Nanobody mutants against the bacterial TnpV protein

Target sequence: MNTLTQYGRMAEKHWREHCPKMVRELKRKGILHQMLLEAEQKTKDEMATLRLELMKQGKTAQQAHDQAWEMVREKYILLPPEA

Starting nanobody: EVQLLESGGGEVQPGGSLRLSCAASGFTVSSAILSWYRQAPGKQREWVSTISTSGYPAYAESVKGRFTISRDNAKNTLYLQMSSLRAEDTAVYYCAADVPPPGGTIREQAKGEVYWGQGTLVTVKP

Modelled complex:
């Protein structure tokens, strides 16, 4: 069983609190853990790409990280709450 | 129309190998979460393996190291390579595809339709 790391644990907390209908459906289909792993991996990949690109533009490592996170965080991890 | 067609099942001796195939039509396999399940006589259906849209595999503990899930995007086909087969692997094996609506978001994946194949029988002889 693959263990979630920081991004995946962040997604699990956020999805359970703010996206409970989605979590229920993903659990019913047996894919909740797989989707959390996917969200984590996609976030890691996009963060790495964006940080590198931003540092090539002259950003410090911290600036690149913060800006990349702002661009990525709502795509997979901090999904908008359900209505 | 989404269709999944399993093949490759049969009888095999303990320690043997089989490769199951699941030919897909009506969707592109790289756009779906694809899984293998199995159901032994008198038992509940159990999860065997899943491959994500990004190609990341996961396995049930009972099959780790013996089974390999893969897909061929050019042939639009899902595979399960089974090796070191045991009597407890005897079951009808089903492929399943969780096909999301267009959009590619996680929320869209939750709305996806799950499609099942007809199953293929694997028998490991004593």
């Amino acid at each position: 069983m693959n263990t979630l790391t920081q991004y995946g644990r962040m997604a699990e907390k956020h999805w359970r609190e703010h996206c409970p209908k989605m979590v229920r459906e993903l659990k019913r289909k047996g894919i909740l853990h797989q989707m959390l792993l996917e969200a984590e991996q996609k976030t890691k990949d996009e963060m790495a790409t964006l940080r590198l690109e931003l540092m090539k533009q002259g950003k410090t490592a911290q600036q690149a990280h913060d800006q990349a996170w702002e661009m990525v965080r709502e795509k997979y991890i901090l999904l908008p709450p359900e209505a | 129309e989404v269709q999944l067609l399993e093949s490759g099942g049969g009888e095999v001796q303990p320690g043997g190998s089989l490769r199951l195939s699941c030919a897909a039509s009506g969707f592109t396999v790289s756009s779906a979460i694809l899984s293998w399940y199995r159901q032994a006589p008198g038992k509940q259906r159990e999860w065997v393996s899943t491959i994500s849209t990004s190609g990341y595999p996961a396995y049930a503990e009972s099959v780790k190291g013996r089974f390999t899930i893969s897909r061929d995007n050019a042939k639009n086909t899902l595979y399960l390579q089974m090796s070191s087969l045991r009597a407890e692997d005897t079951a009808v094996y089903y492929c399943a595809a969780d096909v999301p609506p267009p959009g590619g978001t996680i929320r869209e994946q939750a709305k996806g339709e799950v499609y099942w194949g007809q199953g293929t029988l694997v028998t490991v002889k004593p």

The site on TnpV is largely helical. The nanobody's CDR3 covers a hydrophobic patch (target Trp15, Met22, Met35, Tyr76 and Leu79) and bonds to target Lys29, while CDR2 gathers hydroxyl groups around target Glu38. Numbering is sequential along each chain, not by an antibody scheme. All structures and outcomes here are computed, and none has been checked by experiment.

1. Binder Ser54 hydrogen-bonds to target Glu38, and the Gly112 backbone to target Lys29. If S54Y/G112W were built, would it beat the starting design? Probably not; it is predicted to fall far short. No reliable pose emerges, perhaps because one or both of these positions have no room for a ring.

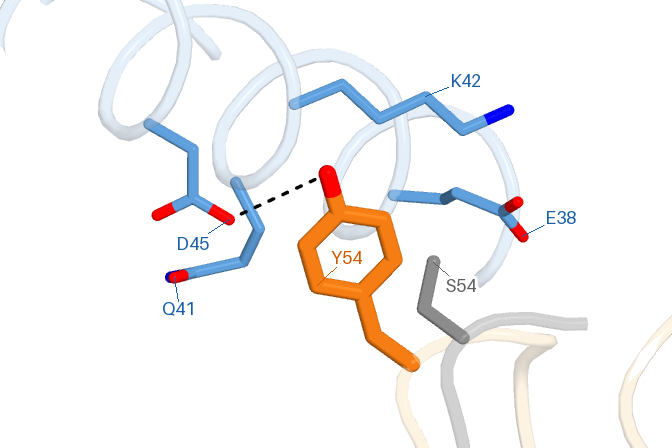
S54Y near target Glu38 and Lys42, with the old side chain gray, the new one orange and target residues blue. Throughout, dashed lines are the polar contacts of just the one model drawn; the text follows the consensus of the predictions, so the two can differ.

2. Binder Arg107 lies against target Met22 and bonds to the Pro80 backbone, while binder Ala58 and Val114 only graze the target. Does A58L/R107N/V114W sacrifice modelled binding strength? No, predicted strength is preserved, though the mutant is not kept. Leu58 meets target Asn2, Gln34 and Leu37, and Trp114 meets target Lys29 and Ile31, possibly offsetting the contacts that Asn107 gives up.

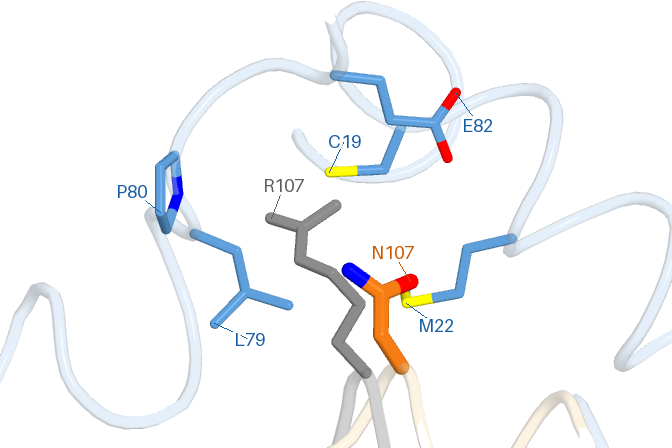
R107N beside target Met22 and Pro80.

3. Binder Thr50 rests on target Gln34, and Ser54 bonds to target Glu38. Do the predictions make T50L/S54H worth synthesizing for tighter binding? No, it is predicted to bind worse than the start. It finds no dependable placement, which may reflect trading two small hydroxyl side chains for larger ones.

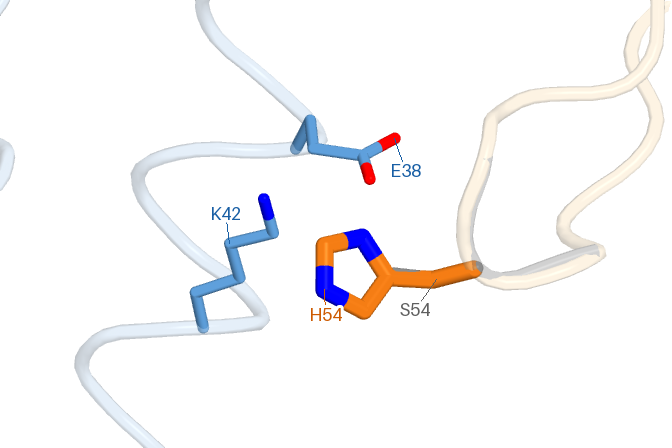
S54H, laid onto the earlier pose, near target Glu38 and Lys42.

4. The backbone of binder Tyr56 bonds to target Gln34, and Asp98 forms a salt bridge with target Lys29. Is Y56D/D98W expected to gain or lose affinity? Neither; predicted affinity is about unchanged, so the start stays. Asp56 touches target Gln41, and Trp98 covers target Ile31 and Met35. That hydrophobic contact may compensate for losing the salt bridge and binder Gln109's contacts.

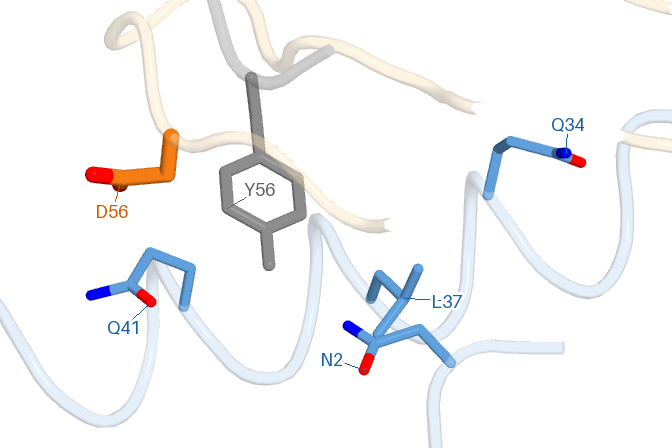
Y56D among target Gln34, Leu37 and Gln41.

5. Binder Ser52 and Ser54 both bond to target Glu38, while Gln109 contacts target Lys29 and Met35. Is S52R/S54R/Q109Y likely to gain or lose predicted affinity? Likely to lose a great deal. No convincing complex forms. Although arginine complements glutamate in charge, two of them may crowd this spot.

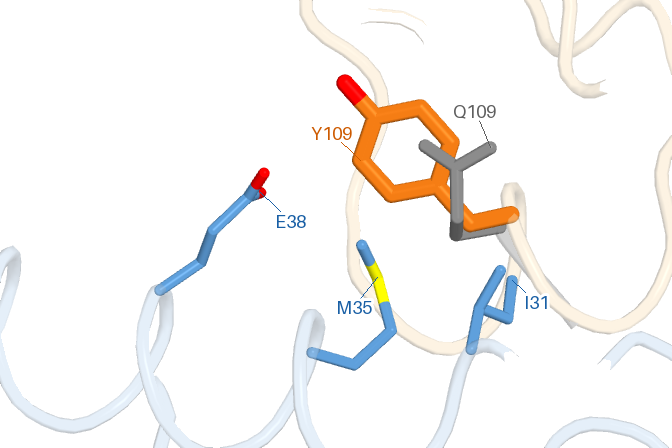
Q109Y near target Ile31, Met35 and Glu38.

6. Binder Ala110 sits against target Leu26, and the backbones of Tyr56 and Ala110 bond to target Gln34 and Lys29, respectively. Does Y56Q/A110M compromise recognition? Yes, predicted recognition suffers badly. The pose is unresolved; since position 56 has accepted aspartate, methionine's bulk is the likelier cause.

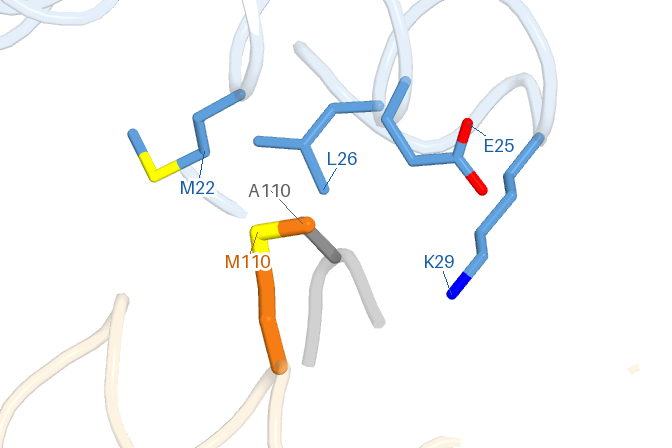
A110M beside target Met22, Leu26 and Lys29.

7. Binder Asp98 pairs with target Lys29, which Val114 only brushes. Would D98S/V114N, once built, be expected to outdo the start? Most likely, yes, and it becomes the best design so far. Ser98 hydrogen-bonds to Lys29, while Asn114 has no lasting contact. The pose shifts, bringing binder Tyr37 to target Arg28 and binder Trp47 and Thr50 to Lys29. The gain may come from this repositioning, despite some lost contacts.

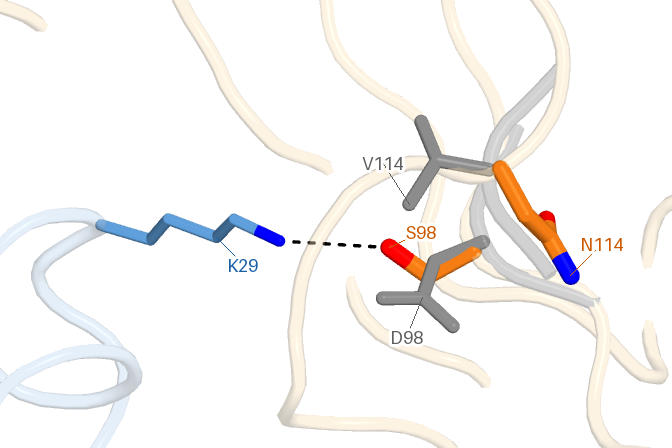
D98S/V114N around target Lys29, with the old binder laid onto the new pose.

8. Binder Thr53 now grazes target Glu38, Ser54 bonds to it, and Arg107 touches target Met22 and the Pro80 to Glu82 loop. Does T53R/S54G/R107A give up computed binding strength? Yes, a large loss is predicted. No stable placement is found, plausibly because hydrogen bonds vanish from two binder loops at once.

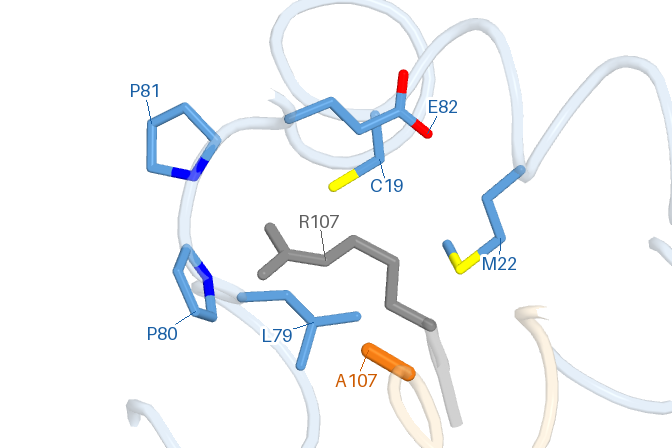
R107A near target Met22, Pro80 and Glu82.

9. Binder Ser35 scarcely reaches target Lys29, and Ile106 leans on target Trp15. Going by the predictions, is S35Q/I106L worth making for a tighter grip? No, it is expected to bind far worse than the best design so far. With no trustworthy pose, contacts cannot show whether leucine's different branching or glutamine's length is responsible.

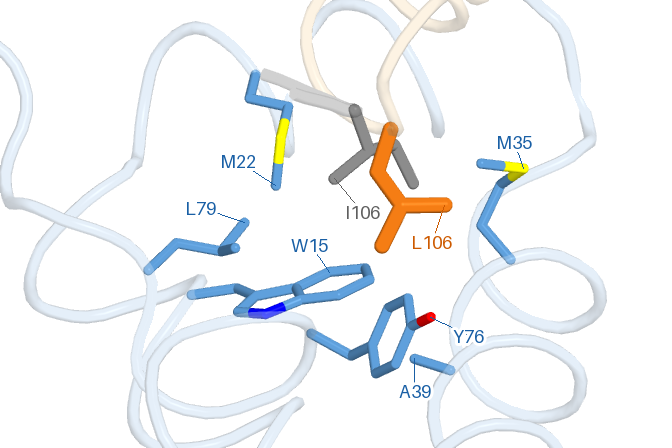
I106L among target Trp15, Met22, Met35, Tyr76 and Leu79.

10. Binder Arg107 holds the target's Pro80 loop, Ala110 touches target Met22 and Leu26, and Glu113 pairs with target Arg28 and Lys29. Does modelled affinity rise or fall with R107G/A110G/E113Y? It falls sharply in the prediction. The binder has no clear pose; the glycines may loosen CDR3 just as its salt bridges disappear.

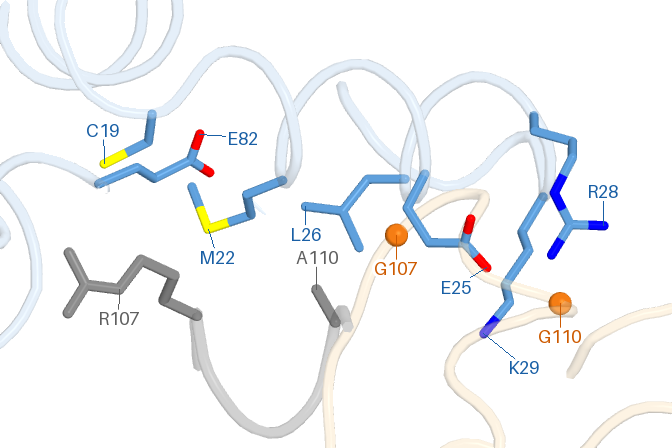
R107G/A110G, laid onto the earlier pose, near target Met22, Leu26 and Glu82.

11. Binder Thr50 lies against target Lys29 and Ile31, and Ser54 still bonds to target Glu38. Should T50Y/S54Y be expected to gain or lose affinity? To lose it, and heavily. No reliable complex appears, again suggesting limited room for large side chains at one or both positions.

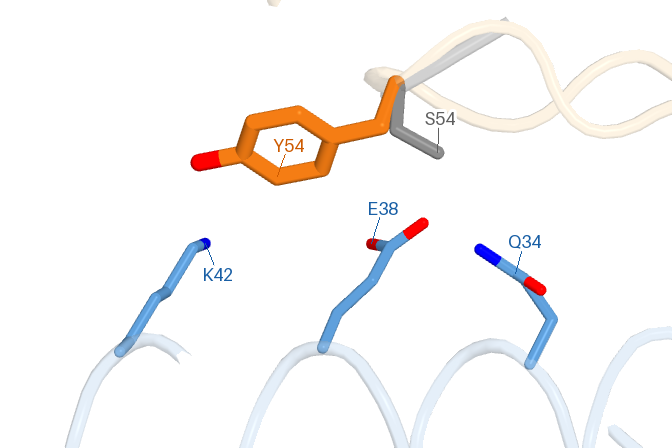
S54Y, laid onto the earlier pose, near target Gln34, Glu38 and Lys42.

12. Binder Ser52 and Thr53 only skim target Glu38, while Ser98 bonds to target Lys29. Does S52T/T53R/S98F impair recognition? No, predicted recognition improves, and this becomes the best design so far. In another shifted pose, Thr52 presses on Glu38, Arg53 forms a salt bridge with it, and Phe98 covers target Ile31. Closer packing along this helix probably helps, though no single mutation can take the credit.

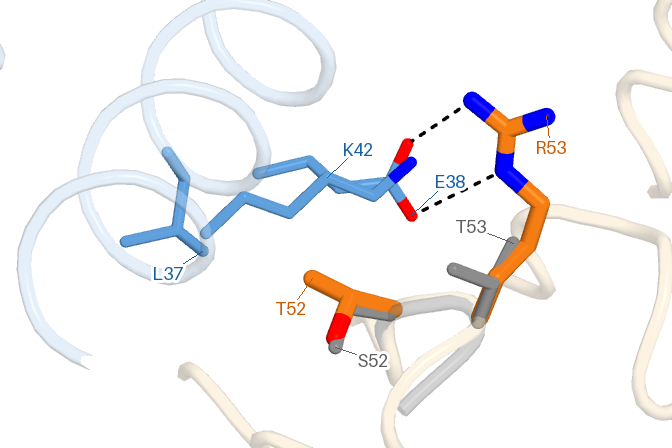
S52T/T53R by target Leu37, Glu38 and Lys42, with the old binder laid onto the new pose.

13. Binder Ile33 and Thr50 touch target Gln34, while Ile33 and Arg53 engage target Glu38. If made, would I33P/T50N/R53P beat the best design so far? Probably not; they are predicted to be even, and it is set aside. Pro33 and Pro53 still touch Gln34 and Glu38, respectively. New hydrogen bonds from binder Asn50 and Ser54 may make up for the salt bridge.

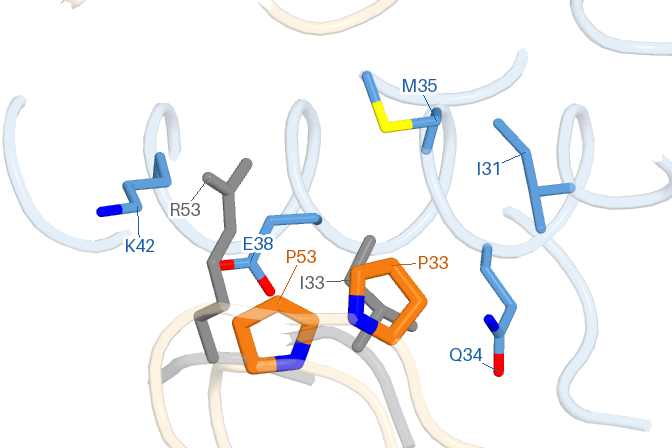
I33P/R53P near target Gln34 and Glu38.

14. Binder Phe98 rests on target Ile31, whereas Gly103 has no steady partner. Is F98D/G103S expected to cost binding strength? Yes, the predicted cost is large. No dependable pose remains. Aspartate serves at position 98 in the starting design, but the shifted arrangement may need a hydrophobic group there; Ser103 could also disturb the loop.

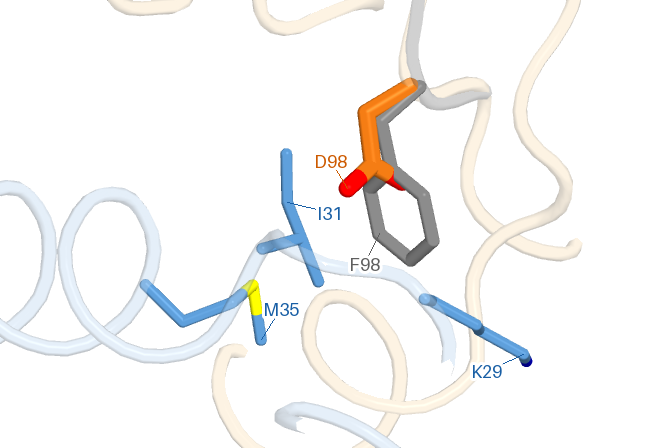
F98D, laid onto the earlier pose, near target Lys29, Ile31 and Met35.

15. Binder Tyr56 lies on target Gln41, and the Gly112 backbone bonds to target Lys29. Is Y56N/G112E predicted to give the tighter binding that would merit synthesis? No, its computed binding is much worse. Glu112 keeps the backbone bond, but Asn56 loses touch with the target, and binder Trp47 and Arg53 lose packing. New polar contacts elsewhere apparently fail to compensate.

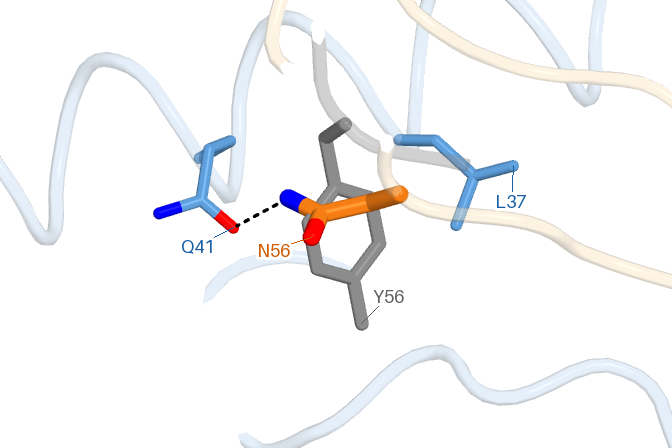
Y56N beside target Leu37 and Gln41.

16. Binder Ile33 touches target Gln34 and Glu38, while Arg53 pairs with Glu38 close to the target's positive Lys42. Does I33L/R53T gain or lose predicted affinity? It gains, and is carried forward. Leu33 also reaches target Met35, the restored Thr53 hydrogen-bonds to Glu38, and binder Gln109 bonds to Lys42. Better packing and relief of charge repulsion may both contribute.

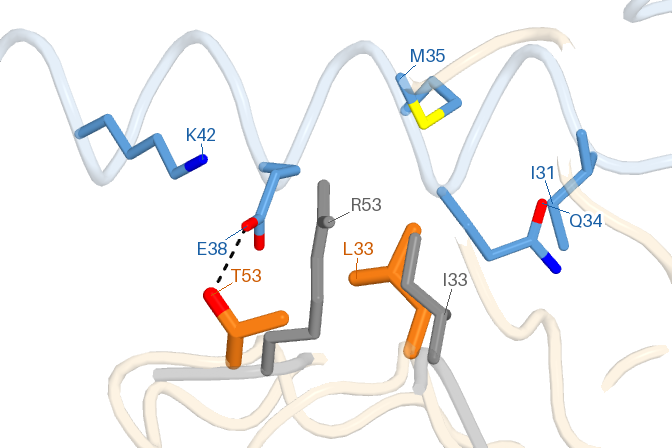
I33L/R53T among target Gln34, Met35, Glu38 and Lys42.

17. Binder Ser35 brushes target Gln34, and Asn114 now bonds to the backbone of target Lys29. Is S35N/N114D more likely to raise or lower predicted affinity? Likely to lower it. Asn35 adds no firm contact, and Asp114 loses the bond, presumably because aspartate cannot donate a hydrogen to a backbone carbonyl.

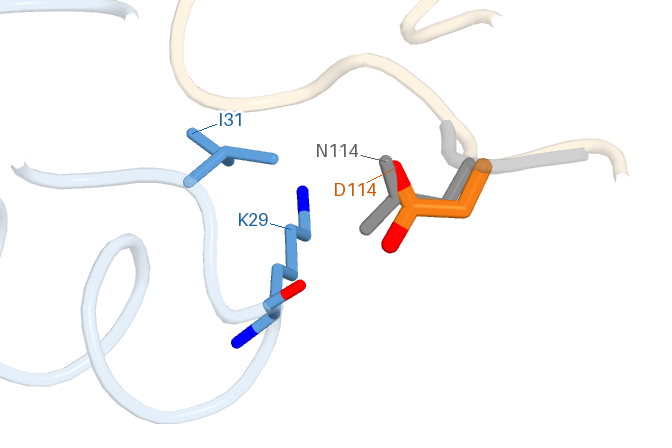
N114D beside target Lys29 and Ile31.

The best design overall is mutant 16, which differs from the start by I33L/S52T/D98F/V114N. It is predicted to bind far better than the start, with moderate confidence in the modelled interface.

Final nanobody: EVQLLESGGGEVQPGGSLRLSCAASGFTVSSALLSWYRQAPGKQREWVSTITTSGYPAYAESVKGRFTISRDNAKNTLYLQMSSLRAEDTAVYYCAAFVPPPGGTIREQAKGENYWGQGTLVTVKP

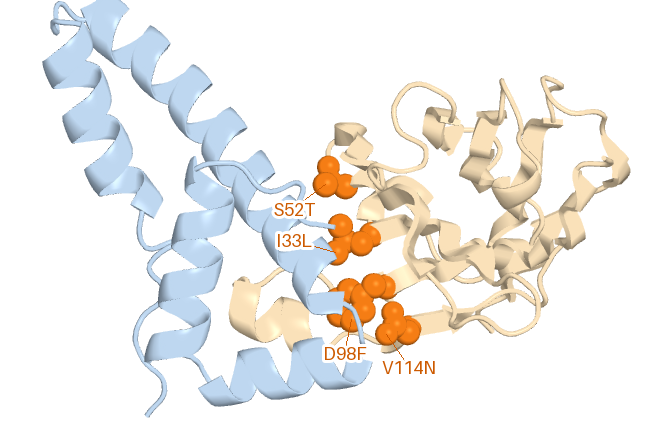
The final complex, with the target pale blue, the binder pale orange and side chains that differ from the start as orange spheres.

What does TnpV want from a binder? The predictions favor hydrophobic cover: binder Ile106 in the patch around target Trp15, Phe98 on target Ile31 and Met35, and Leu33 alongside. They favor compact threonines at binder positions 52 and 53 against target Glu38. Target Lys29 is held by the backbones of binder Ala110 and Gly112 and by a hydrogen-bond donor at 114. Binder Tyr56 and Arg107 add further contacts, though each is replaceable in one combination.

The predictions disfavor bulky residues at binder positions 50 and 54, replacing Ala110 or Gly112, and aspartate at 98 or 114 in the later pose. These warnings all come from combined mutations, so each is an inference about its position.